Student: The target is a Rieske (2Fe-2S) protein from Gammaproteobacteria.

Target sequence: MKVQAARVDDIAEGTSKCVKLDGLRILLVKEKGEIFALENKCPHFGLSMEKGPISNGNITCPWHGSSFDVKTGANVDWVNSVAGIALPRWSQKLVAMGKEPQAVRTFPVTVENGSVFVNTA

Starting minibinder: SYFVRRFLRRLRRLAGGNRRLRRVLNRFEEMAEDMEEVFRDREQQAREEAEEEEEAEQLLRAIRRMRMQMMMQMMIEMTIAVFLILNQ

In silico complex, binder last:
């Protein structure tokens, strides 16, 4: 089931917009003219990735530096910093709280007549 | 939250004019605000989805337990960050 989520023009290149669809918080990402949809829930602590930088097809969670491929949700890098400070190896495991690297859930997107539709099923 | 804000206030007094440490503490304040929003949303969703008062209380207790764990983790992370800055 696809749901209208946003207008393409409401999302600036290289940025993201959070929308709520069917009880899910979904992050719409515009990268090189394409729109991708990921669950706005970092697998580490469940915090929002909305303010995270987007670069080279990856979004980076702003809190602990985990990064994910915006197209596939695949984990690229895992818990590596806190508040902009790189973590030494001994503290990375402590900050990860025993969580292994995980991917972010993604959703199929279609764009029709300037409108973004997301399949949440 | 009260505990994280109080801890931040104490750490800001420790930081004084240290610009790097103050910038890091500002980032932690931003993270605390995001955390509070996430848990506020979860509590609202739990109240809307529960069919009876007893079920709502059970869901809310679990959410509040997780919130407390996250607050404690954040204070640990602040301590680690301060330690790393002051020992470099």

Tutor: All structures here are models, and every effect on binding is predicted rather than measured.

Student: What does L84I do in the binder's third helix?

Tutor: It is predicted to be tolerated. Isoleucine rests against the target's Ile85 and Pro88 as leucine does, so the branching seems unimportant. The starting design remains the current lead.

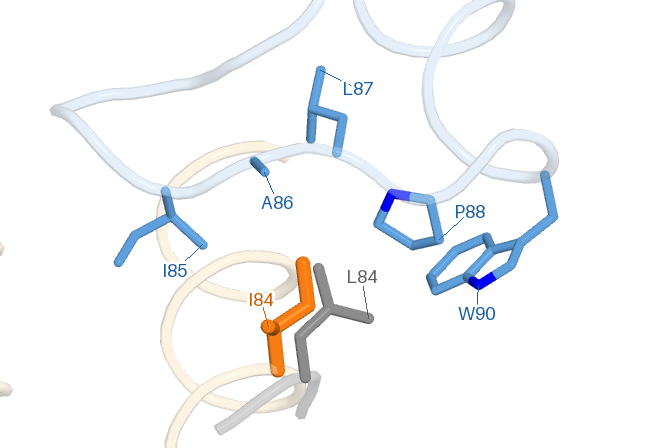
L84I near target Ile85 and Pro88, with the old side chain gray, the new one orange and target residues blue. In every panel, a dashed line is a polar contact in that particular model; the text goes by what most predictions agree on, which may be fewer bonds.

Student: And D41Y, in the second helix?

Tutor: Predicted binding is about the same. Asp41 forms a salt bridge with the target's Arg25, whereas tyrosine hydrogen-bonds to the backbone of target Gly23. One interaction may offset the other, and aspartate stays.

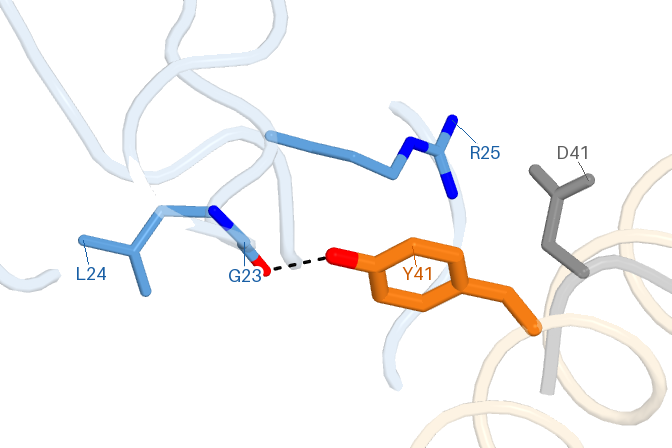
D41Y with target Gly23, Leu24 and Arg25.

Student: What about D34N, on the same helix?

Tutor: This design is predicted to bind better and becomes the current lead. Asparagine keeps aspartate's hydrogen bond to the target's Ser48 backbone. It loses the hydrogen bond to Trp63 but still lies against that ring, and it also reaches Leu47. A neutral amide probably costs less to bury beside these hydrophobic residues than a charge does.

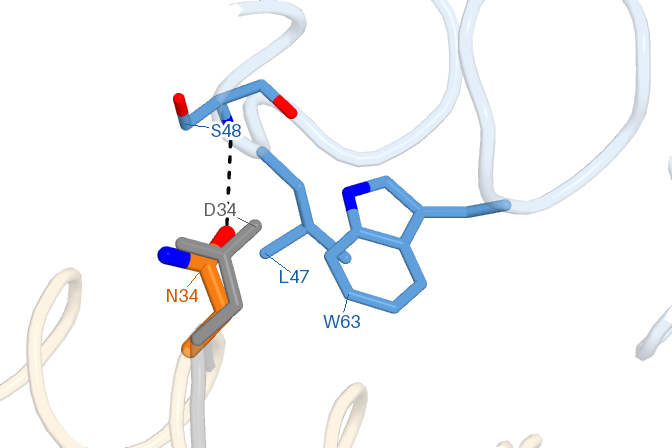
D34N with target Leu47, Ser48 and Trp63.

Student: How does Q45N fare?

Tutor: It is predicted to improve binding, so it is carried forward. The binder's Gln45 has no lasting target contact, but asparagine hydrogen-bonds to the target's Lys20 and Gly23 backbone. Binder Asp41 also gains a salt bridge with Lys20. The shorter side chain seems to hold the same amide at a more useful distance.

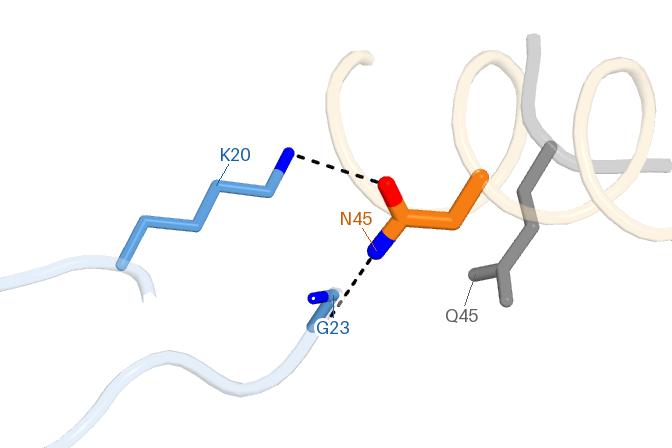
Q45N with target Lys20 and Gly23.

Student: What happens with I85L, near the binder's C-terminus?

Tutor: No real change is predicted. Either side chain meets the target's own Ile85, offering a similar hydrophobic surface. The current lead keeps isoleucine.

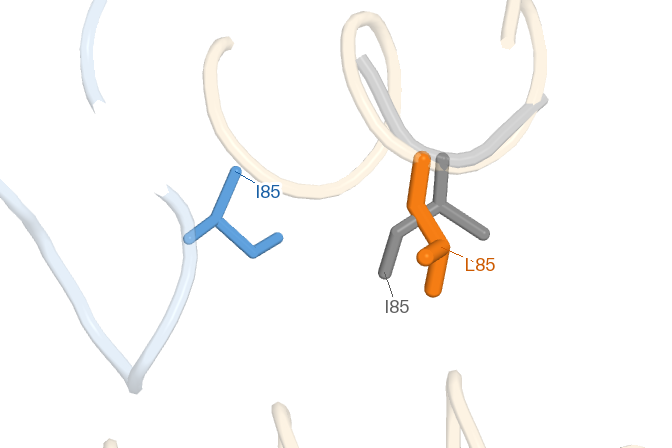
Binder mutation I85L beside target Ile85.

Student: And E49F, farther along the second helix?

Tutor: That is predicted to stabilize the complex, and it joins Asn34 and Asn45 in the current lead. Glu49 makes no consistent contact, while phenylalanine lies against the target loop at Asp22 and Gly23. Glycine leaves backbone exposed for a flat ring to cover, and removing a negative charge near Asp22 may also help.

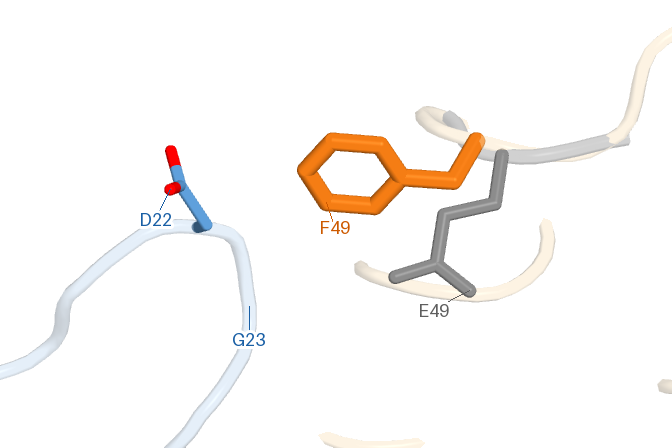
E49F with target Asp22 and Gly23.

Student: What does I80S do in the third helix?

Tutor: It is predicted to be severely damaging and is dropped. Ile80 nestles against Leu94 on a target helix, a hydrophobic contact that small, polar serine cannot maintain. Binder Met31 also loses target Phe45 and His64, and binder Val24 loses Ala83. Despite new contacts at binder Asn34 and Asp41, the wider fit appears to suffer.

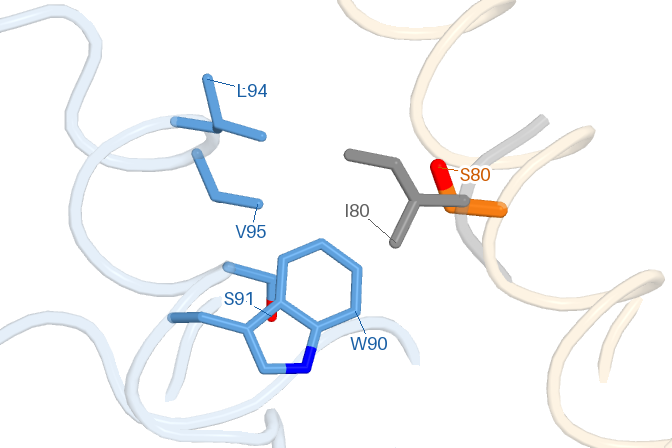
I80S with target Trp90, Ser91, Leu94 and Val95.

Student: How about its neighbor, with T79L?

Tutor: The predicted effect is neutral, so threonine stays. Neither residue engages the target consistently, leaving the extra hydrophobic surface without a partner there.

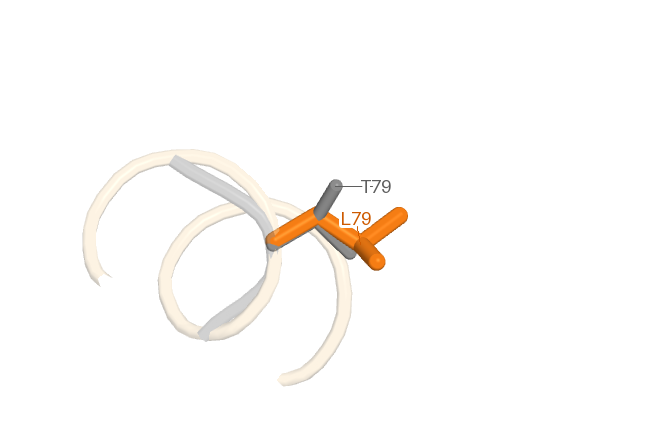
T79L, with no target residue close enough to show.

Student: What about V24A, early in the second helix?

Tutor: It is predicted to be tolerated, though it is not kept. Valine sits against the target's Ala83 and Ile85, which alanine only grazes, while binder Asn34 gains contact with Ser48. Valine's packing here apparently contributes little.

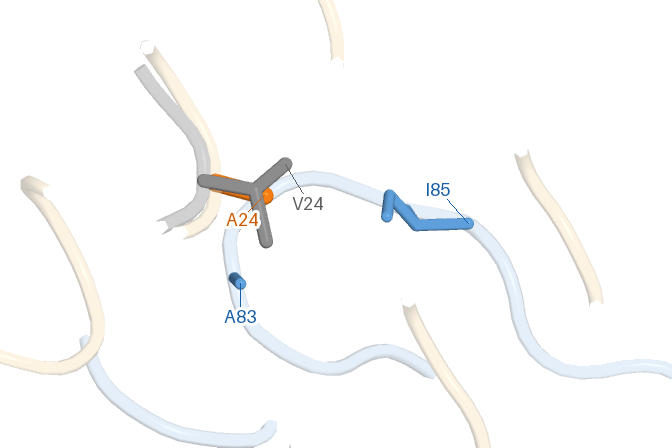
V24A with target Ala83 and Ile85.

Student: And R10L, in the first helix?

Tutor: The design is predicted to bind about equally well. Position 10 lies away from the target with either residue, so the lost charge has no direct partner to affect. Arginine remains.

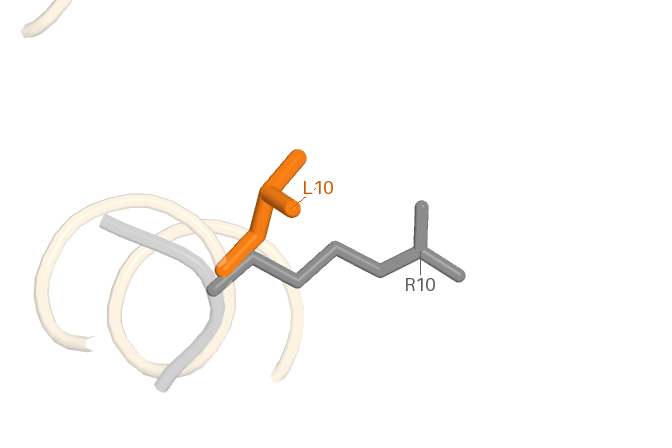
R10L, with no target residue nearby.

Student: What does L84I do now that the current lead has changed?

Tutor: Again, predicted binding hardly moves. Contact with the target's Ile85 and Pro88 persists, just as in the starting background, and leucine stays.

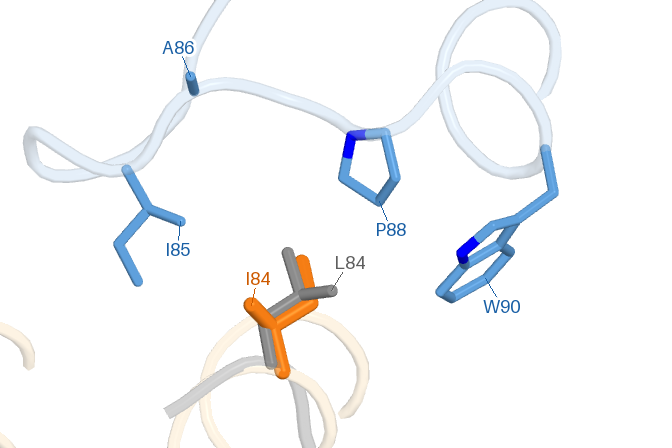
L84I with target Ile85, Ala86, Pro88 and Trp90.

Student: How does Q44M turn out?

Tutor: It is predicted to make little difference and is left out. Glutamine and methionine both merely brush the target's Lys20, probably too lightly for their polarity to matter.

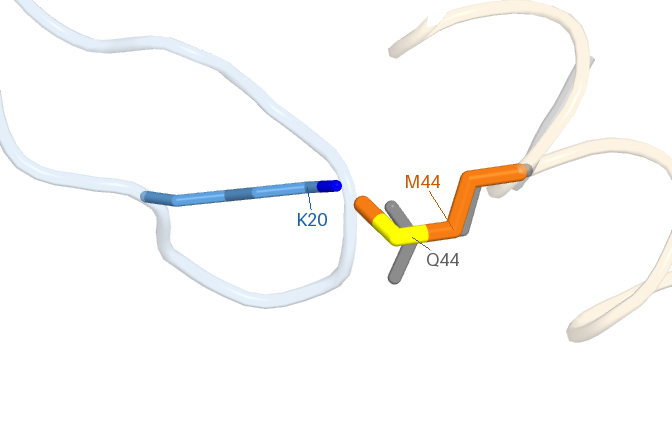
Q44M beside target Lys20.

Student: And L84V?

Tutor: Valine is also predicted to be tolerated. It still reaches the target's Ile85 and Pro88, while binder Ile80 gains contact with Trp90 and Ser91. Any of these branched hydrophobic residues seems adequate, so Leu84 remains.

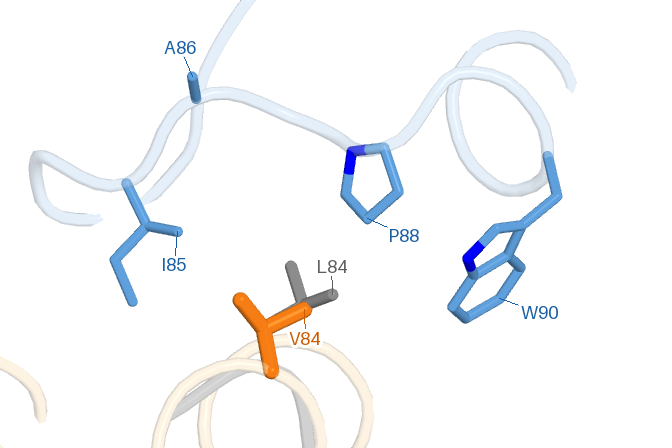
L84V with target Ile85, Ala86, Pro88 and Trp90.

Student: What about M31L, in the second helix?

Tutor: This design is predicted to bind far worse, and methionine stays. Met31 fits among the target's Phe45, Leu47, Trp63 and His64, whereas leucine retains only Trp63. Binder Glu30 also loses Trp63, Val24 loses Ala83, and Gln73 loses its hydrogen bond to the target's Leu94 backbone. Both residues are hydrophobic, so shape is the likely cause: flexible, unbranched methionine can reach where leucine cannot.

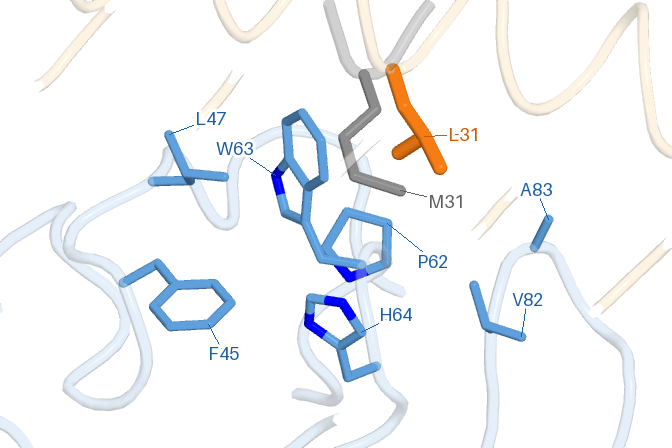
M31L with target Phe45, Leu47, Trp63 and His64.

Student: What does Q73M do in the third helix?

Tutor: It is predicted to impair binding and is not adopted. Methionine preserves glutamine's contacts with the target's Phe45 and Met97 but cannot donate its hydrogen bond to the Leu94 backbone. Binder Met31 also loses Phe45 and His64, and new contacts with target Leu47 evidently do not compensate. The amide may help hold the binder in position.

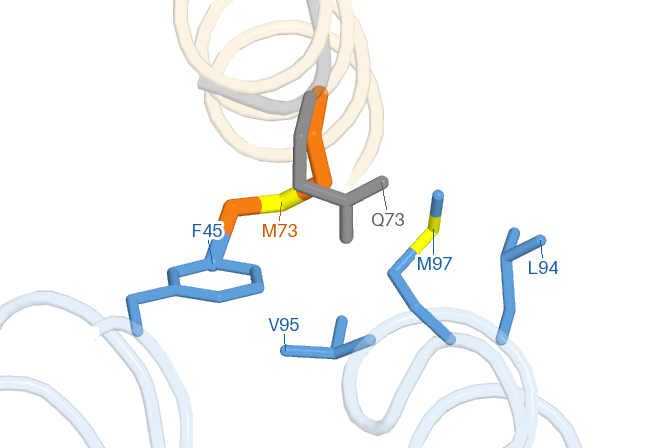
Q73M with target Phe45, Leu94, Val95 and Met97.

Student: And Q69R, a turn earlier?

Tutor: Binding is predicted to be essentially unchanged. Both residues only skim the target's Met97, and arginine finds no salt bridge. The current lead keeps glutamine.

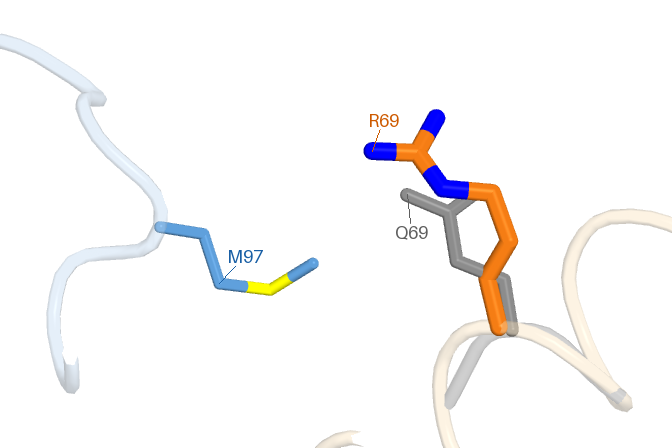
Q69R beside target Met97.

Student: What happens with N45Q?

Tutor: Restoring glutamine is predicted to destabilize the complex. The hydrogen bonds to the target's Lys20 and Gly23 disappear, leaving only a glancing contact with Gly23. Binder Phe49 also loses Gly23, and binder Asp41 loses contact with Arg25. Asparagine stays, with both directions of this swap suggesting that length matters.

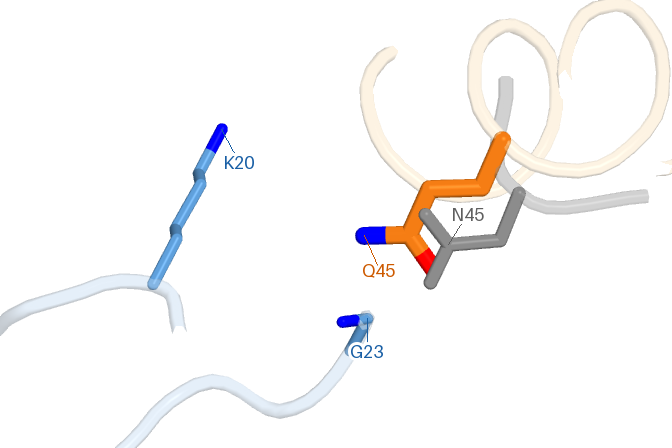
N45Q with target Lys20 and Gly23.

Student: Which design is best overall?

Tutor: The one carrying D34N, Q45N and E49F, which is predicted to bind far better than the start.

Final sequence: SYFVRRFLRRLRRLAGGNRRLRRVLNRFEEMAENMEEVFRDREQNAREFAEEEEEAEQLLRAIRRMRMQMMMQMMIEMTIAVFLILNQ

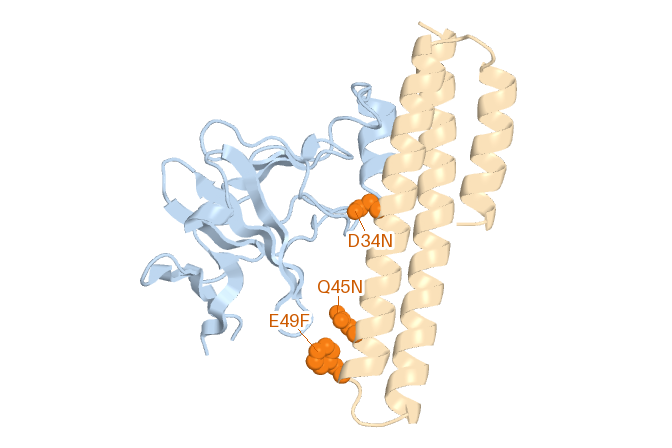
The final complex, with the target pale blue, the binder pale orange and side chains that differ from the start as orange spheres.

Student: So what does this target want from a binder?

Tutor: The predictions favor two hydrophobic anchors: flexible methionine at binder position 31, among target Phe45, Leu47, Trp63 and His64, and a substantial nonpolar residue such as isoleucine at 80, against Leu94. They also favor neutral amides that hydrogen-bond to the target's backbone: Asn34 to Ser48, Asn45 to Gly23 and Gln73 to Leu94. Phenylalanine at 49 extends the interface over target Asp22 and Gly23.

Other modeled contacts, including binder Arg27 with the Pro62 backbone and binder Glu77 with His64, are untested by mutation. Binder positions 24, 41, 84 and 85 accept the substitutions tried, while changes at 10, 44, 69 and 79, which have little or no target contact, bring no predicted gain.

The models argue against leucine at 31, a small polar residue at 80, losing the amide at 73, lengthening it at 45, and returning to acidic residues at 34 or 49.